Biochemist: The target is the antibiotic biosynthesis monooxygenase from Parafrankia sp. EUN1f: MSSVIIVHYKVKPGFEEHVAHSLARMVEPTRAEPGNLAYNVCRSPQDPAVFAIYEEYVDAAAVTAHASSDYFEHWLKNETLPYLEERRRHDLVAL

The starting nanobody, numbered sequentially, is: QVQLVESGGGLVQAGGSLRLSCAASGFTLSDYMVWWYRQAPGKEREWVAAINSGDGTTWYADSVKGRFTISRDNAKNTVYLQMNSLKPEDTAVYYCNVQDFDEGLDIIDYWGQGTQVTVSA

Structural biologist: All structures and binding outcomes here are computed predictions, not measurements.

Biochemist: Judge the design with nanobody changes Met33 to Tyr, Trp59 to Arg and Phe101 to Asp. Does binding drop?

Structural biologist: Yes, predicted binding drops sharply, with no reliable pose. Originally, Met33 in CDR1 touches target Tyr83, Trp59 in CDR2 covers target Phe15 and Tyr83, and Phe101 in CDR3 meets target Leu81. Charges may suit these hydrophobic loop residues poorly, but no single change can be blamed. The start remains our reference.

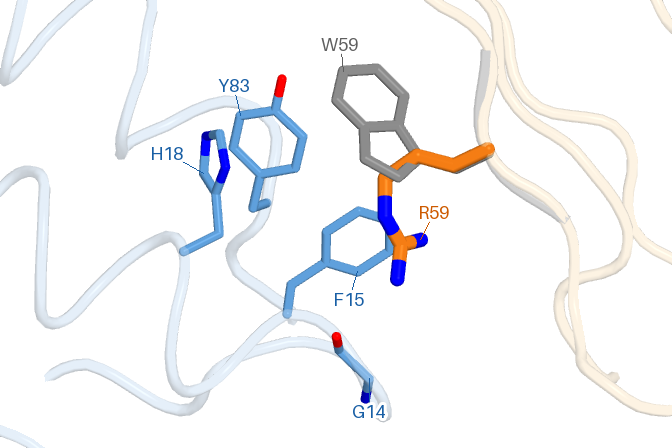
Trp59 to Arg overlaid on the earlier pose, with the old side chain gray, the new one orange and target Gly14, Phe15, His18 and Tyr83 blue. Each close-up shows one of several predicted models, with close polar atoms joined by dashes; only those that persist from model to model count as bonds in the text.

Biochemist: Assess whether Gln99 to Leu, Leu105 to Gly and Ile108 to Arg, all in CDR3, damage binding.

Structural biologist: They do; predicted binding suffers badly, and placement becomes uncertain. In the reference, Gln99 only grazes the target and Ile108 makes no consistent contact, while Leu105 nestles against target Phe72 and Leu81. Losing that side chain is a plausible cause, though not an isolated one.

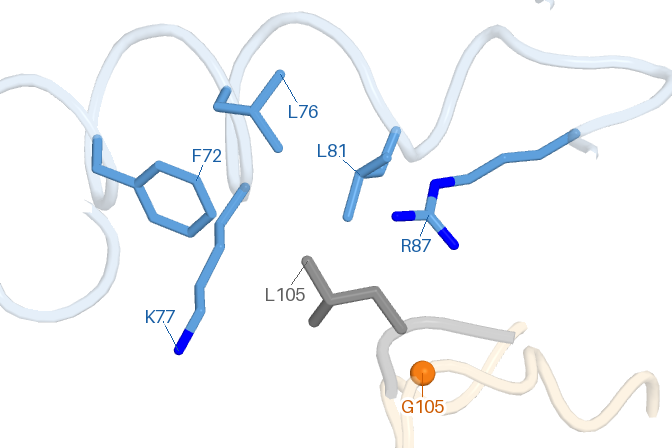
Leu105 to Gly overlaid on the earlier pose, near target Phe72, Leu81 and Arg87.

Biochemist: Are Met33 to Phe, Trp35 to Tyr and Trp59 to Ile likely to strengthen binding?

Structural biologist: No, they probably weaken it greatly, and no convincing complex emerges. All three original residues touch target Tyr83, and Trp35 in CDR1 also reaches target Lys12 and Phe15. The replacements can still pack, so shape may matter here as well as hydrophobicity.

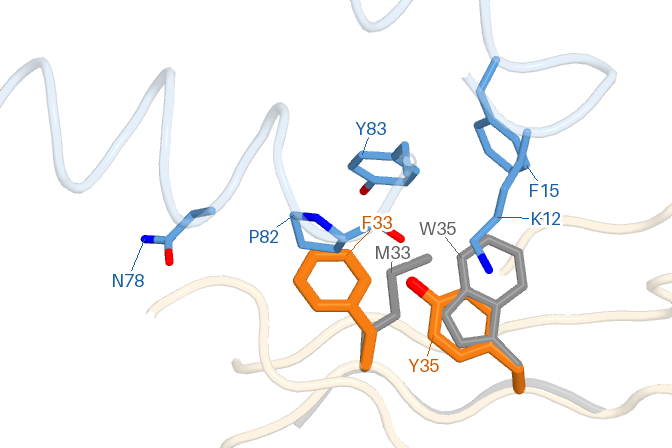
Trp35 to Tyr and Met33 to Phe overlaid on the earlier pose, near target Lys12, Phe15 and Tyr83.

Biochemist: Judge Gln99 to Asn alone. Does binding drop?

Structural biologist: Yes, steeply in the prediction, leaving no trustworthy pose. Gln99 merely brushes target Lys12, Leu81, Pro82 and Leu84, so its contacts don't explain why a slightly shorter amide costs so much.

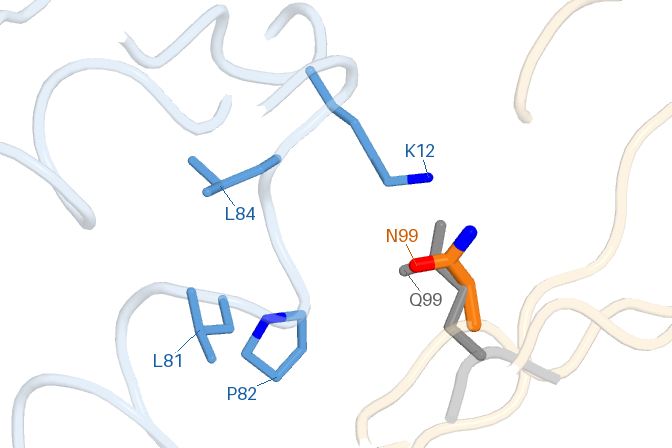
Gln99 to Asn overlaid on the earlier pose, near target Lys12, Leu81, Pro82 and Leu84.

Biochemist: Assess whether Phe101 to Asn damages binding.

Structural biologist: It does; modelled binding suffers heavily, and the docking is unreliable. A small polar amide presumably cannot replace the ring lying against target Leu81.

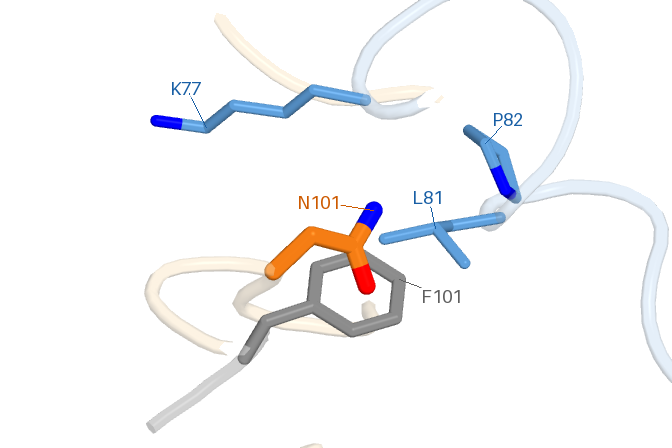
Phe101 to Asn, near target Lys77, Leu81 and Pro82.

Biochemist: Is Gly104 to Leu, in CDR3, likely to strengthen binding?

Structural biologist: Yes, likely, and this design becomes the reference. Both residues hydrogen-bond through their backbone to Arg87, on a target strand, so no new contact explains the gain. Replacing flexible glycine may steady the loop.

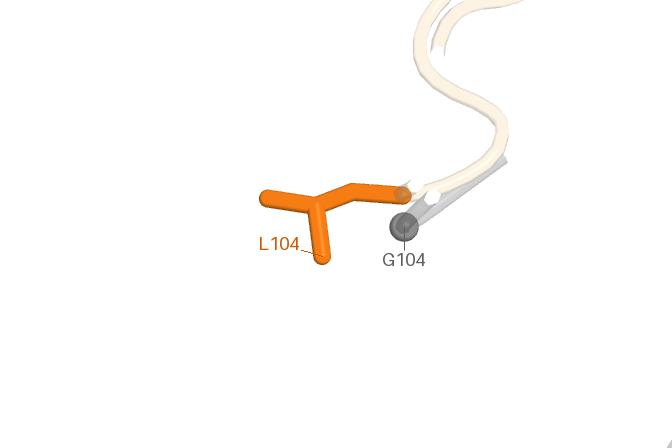
Gly104 to Leu, with no target residue close enough to draw.

Biochemist: Judge Gln99 to Trp on that background. Does binding drop?

Structural biologist: Yes, predicted binding plunges, without a credible pose. Gln99 lightly touches target Lys12, Pro82 and Leu84. Since both shorter Asn and bulkier Trp fare badly, I suspect the position needs glutamine's particular reach and polarity.

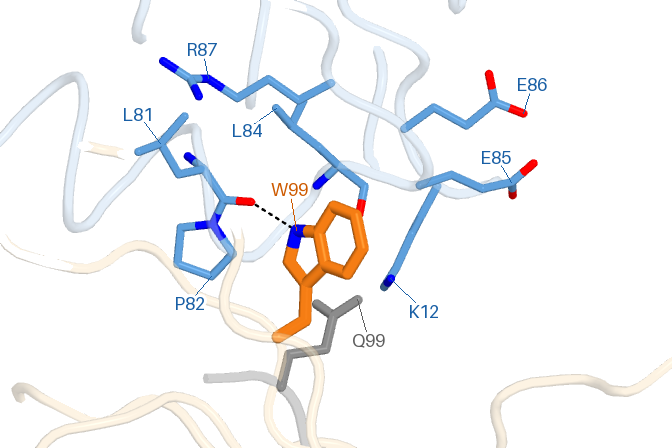
Gln99 to Trp, near target Lys12, Pro82, Leu84 and Arg87.

Biochemist: Assess whether Trp59 to Phe, Phe101 to Tyr and Asp106 to Lys damage binding.

Structural biologist: They don't; predicted binding improves, and all three enter the reference. Phe59 still covers target Phe15 and Tyr83. Tyr101 keeps the packing against target Leu81 and adds a hydrogen bond to its backbone. In CDR3, Lys106 gives up aspartate's salt bridge to target Arg87 and hardly touches it. The new hydrogen bond may help, but the credit belongs to the set.

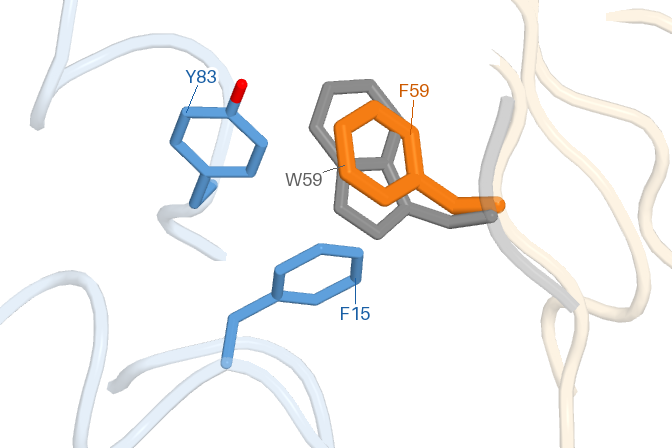
Trp59 to Phe, beside target Phe15 and Tyr83.

Biochemist: Is Leu105 to Ile likely to strengthen binding?

Structural biologist: No, it probably weakens it greatly. Ile105 keeps the backbone hydrogen bond to target Arg87 and leans on that residue, but loses Leu81 and the helix residue Phe72. Nanobody Met33 picks up target Pro82, apparently without compensating. Branching nearer the backbone seems to spoil the fit.

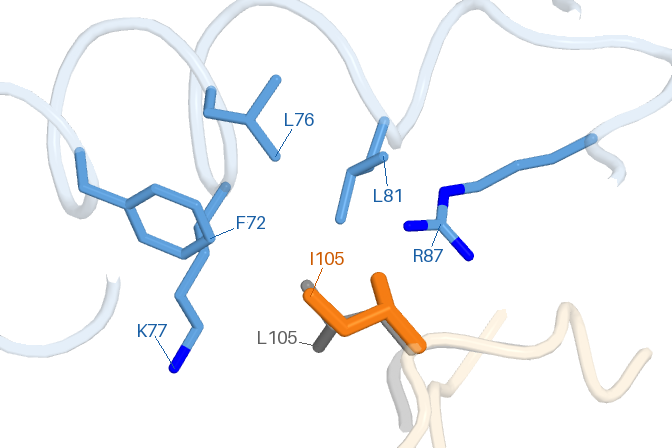
Leu105 to Ile, near target Phe72, Leu81 and Arg87.

Biochemist: Judge Tyr101 to Ile. Does binding drop?

Structural biologist: Yes, the predicted drop is large. Ile101 still touches target Leu81 but loses the hydrogen bond. Elsewhere in CDR3, Leu104 loses its bond to target Arg87 and Ile107 leaves target Glu86, while Leu105 gains packing against Arg87. An aromatic ring at 101 may help position the whole loop.

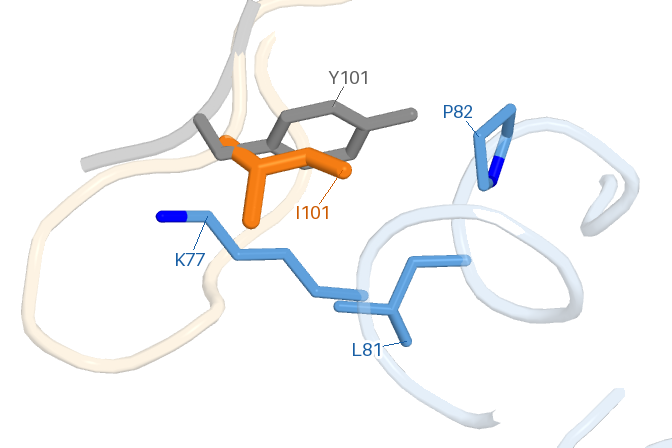
Tyr101 to Ile, near target Lys77, Leu81 and Pro82.

Biochemist: Assess whether Trp35 to Val, Gln99 to Trp and Tyr101 to Ile damage binding.

Structural biologist: They do, severely in the prediction, and no dependable pose remains. The latter two changes already fare badly alone. Valine would offer target Lys12, Phe15 and Tyr83 much less surface than tryptophan, but its own cost can't be separated.

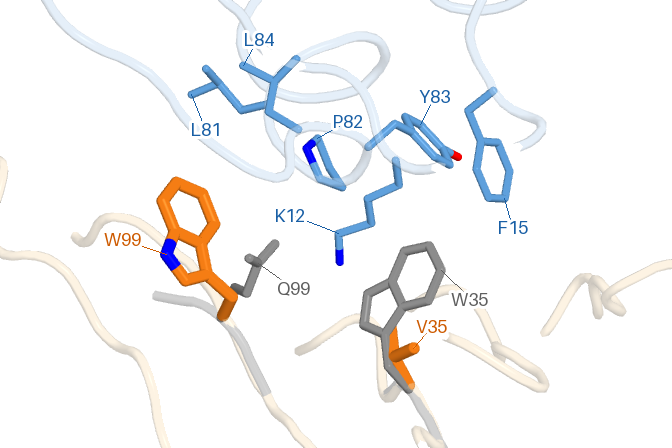
Gln99 to Trp and Trp35 to Val overlaid on the earlier pose, near target Lys12, Phe15, Tyr83 and Leu84.

Biochemist: Is Leu105 to Arg likely to strengthen binding?

Structural biologist: No, it probably makes it far weaker. Arg105 retains target Phe72 and the backbone bond to Arg87, and now packs against Arg87, while nanobody Met33 gains target Pro82. However, it loses target Leu81, as isoleucine does, and brings positive charge close to target Arg87 and Arg89, where repulsion may add to the cost.

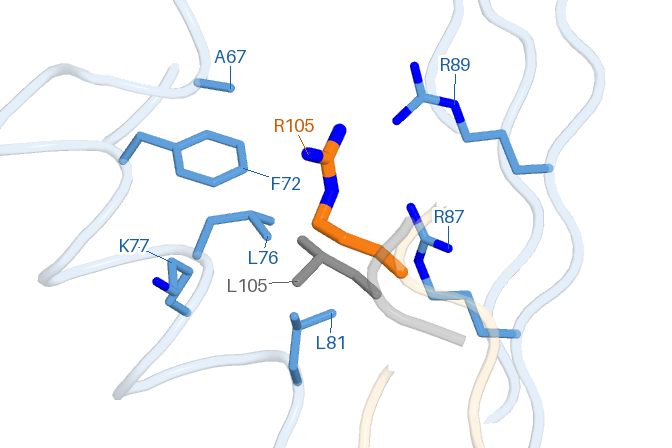
Leu105 to Arg, near target Phe72, Leu81, Arg87 and Arg89.

Biochemist: Judge Trp35 to Ile, Tyr101 to Leu and Leu104 to Met together. Does binding drop?

Structural biologist: Yes, predicted binding falls a long way, and the pose is unresolved. The design removes the rings facing target Phe15, Tyr83 and Leu81, along with tyrosine's hydrogen bond. I suspect those losses more than position 104, whose contact is through the backbone.

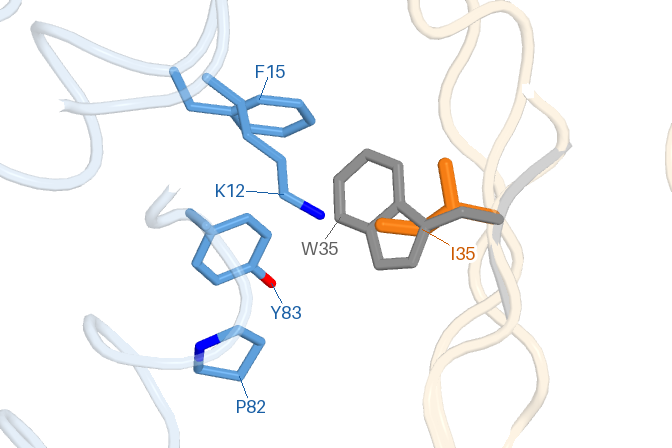
Trp35 to Ile overlaid on the earlier pose, near target Lys12, Phe15, Pro82 and Tyr83.

Biochemist: Assess whether Leu104 to Phe damages binding.

Structural biologist: It doesn't; predicted binding is about the same, and the reference keeps leucine. The backbone bond to target Arg87 persists, and neither side chain packs against the target, which may explain the tolerance.

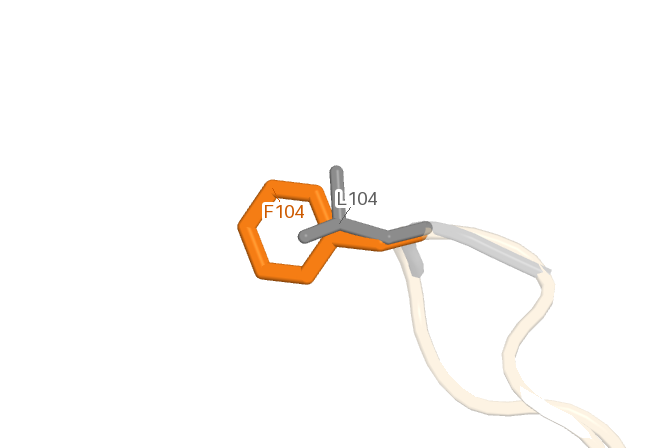
Leu104 to Phe, with no target residue close enough to draw.

Biochemist: Is Asn52 to Arg, in CDR2, likely to strengthen binding?

Structural biologist: Yes, likely, and Arg52 joins the reference. Asparagine only skims target Tyr83, whereas arginine forms a salt bridge with Glu79 on a target helix. Its length and positive charge appear to bring that acidic partner within reach.

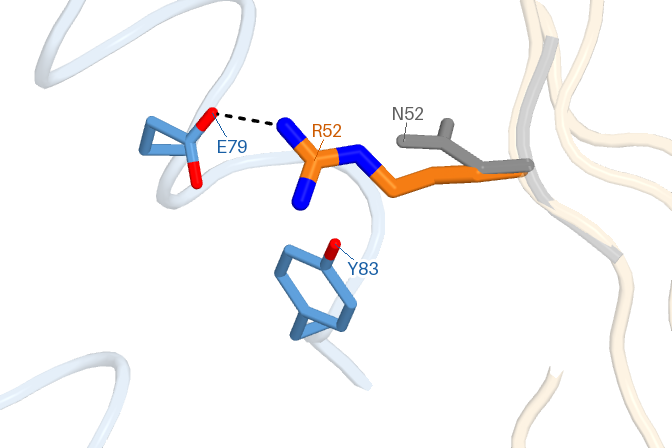
Asn52 to Arg, beside target Glu79 and Tyr83.

Biochemist: Judge Arg52 to Asn, Tyr101 to Phe and Lys106 to Asn. Does binding drop?

Structural biologist: Yes, predicted binding drops. The salt bridge to target Glu79 disappears, and Phe101 packs against target Leu81 without the hydrogen bond. Asn106, like lysine, scarcely meets target Arg87. Undoing Arg52 could account for the decline, so this doesn't establish the value of tyrosine's hydroxyl.

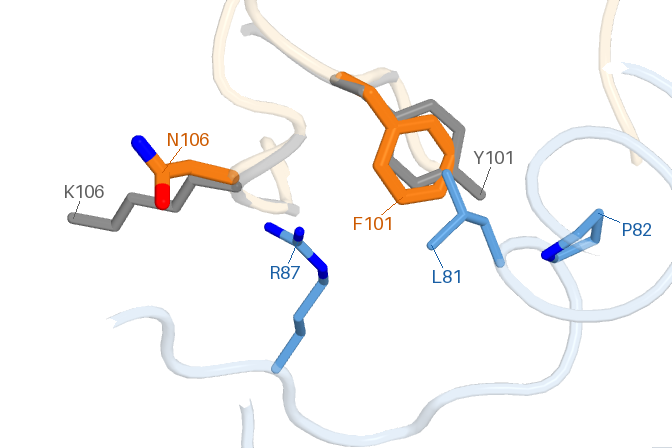
Tyr101 to Phe and Lys106 to Asn, near target Leu81, Pro82 and Arg87.

Biochemist: Assess whether Trp35 to Phe, Leu104 to Asp and Leu105 to Tyr damage binding.

Structural biologist: They do; predicted binding suffers greatly. Phe35 holds target Lys12 and Phe15 but loses Tyr83. Asp104 and Tyr105 keep their backbone bonds to target Arg87, and Tyr105 adds target Lys77 to the packing with Phe72 and Leu81. Losing Tyr83 may matter, but the contacts don't single out a cause.

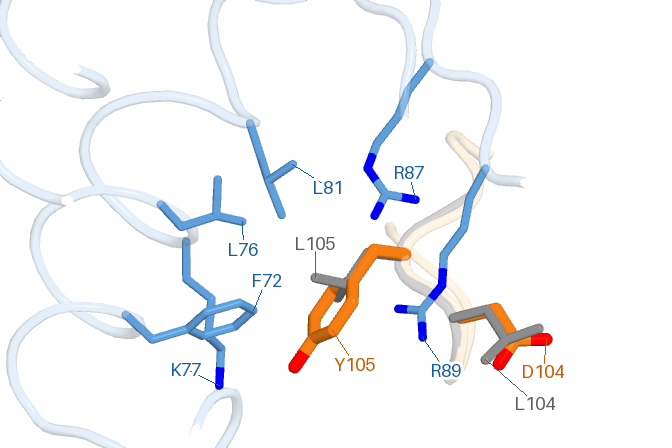
Leu105 to Tyr and Leu104 to Asp, near target Phe72, Lys77, Leu81 and Arg87.

Biochemist: Is Lys106 to Asp likely to strengthen binding?

Structural biologist: No, it is probably neutral, so lysine stays. Aspartate restores the salt bridge to target Arg87 and hydrogen-bonds to the backbone of target Arg89. These attractive contacts bring no clear predicted gain, perhaps because water competes for them.

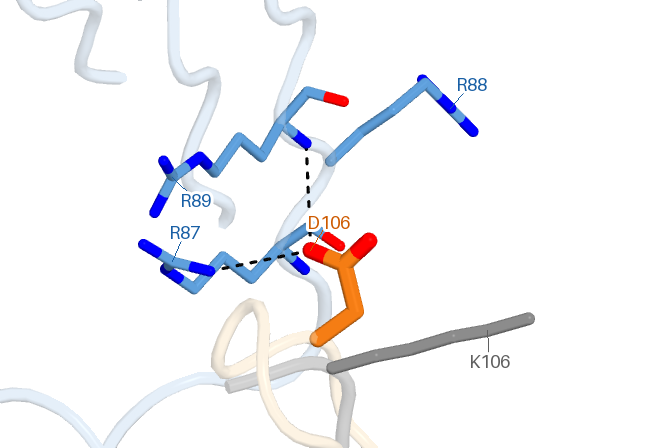
Lys106 to Asp, beside target Arg87, Arg88 and Arg89.

Biochemist: Which design comes out best overall?

Structural biologist: The one carrying Asn52 to Arg, Trp59 to Phe, Phe101 to Tyr, Gly104 to Leu and Asp106 to Lys. It has a confidently modelled interface and is predicted to bind far better than the start.

Its sequence is: QVQLVESGGGLVQAGGSLRLSCAASGFTLSDYMVWWYRQAPGKEREWVAAIRSGDGTTFYADSVKGRFTISRDNAKNTVYLQMNSLKPEDTAVYYCNVQDYDELLKIIDYWGQGTQVTVSA

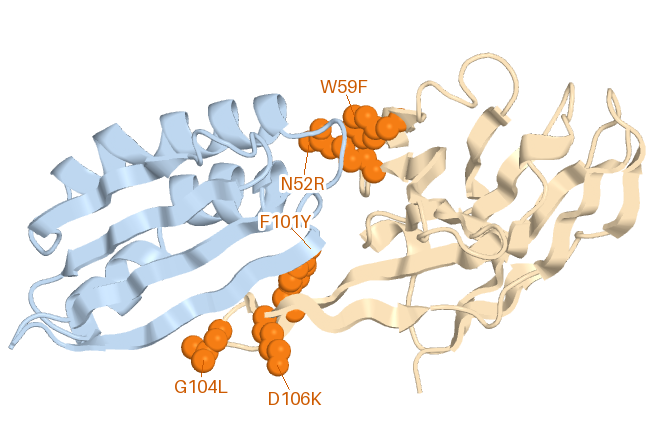
The whole final complex, with the target pale blue, the nanobody pale orange and side chains that differ from the start as orange spheres.

Biochemist: What does this target want from a binder?

Structural biologist: The predictions favor hydrophobic, largely aromatic cover for the target loops bearing Phe15 and Tyr83, supplied by nanobody Met33, Trp35 and Phe59. Framework Trp47 also packs against target Phe15 and hydrogen-bonds to the Pro13 backbone, while framework Tyr37 bonds to target Lys12. Arginine at 52 adds a salt bridge to target Glu79.

In CDR3, they favor an aromatic ring at 101 against target Leu81, and leucine at 105 spanning target Phe72 and Leu81. Gln99 is worth keeping, and in the final model it hydrogen-bonds to the backbone of target Leu84. Nanobody Ile107 rests on target Leu84, Glu86 and Arg87, while the backbones of 104 and 105 bond to Arg87. Leucine or phenylalanine suits 104, and 106 accepts either charge.

The predictions argue against resizing Gln99, removing the ring at 101, or putting isoleucine or arginine at 105. Replacing Trp35 also looks risky, although that change only appears alongside others.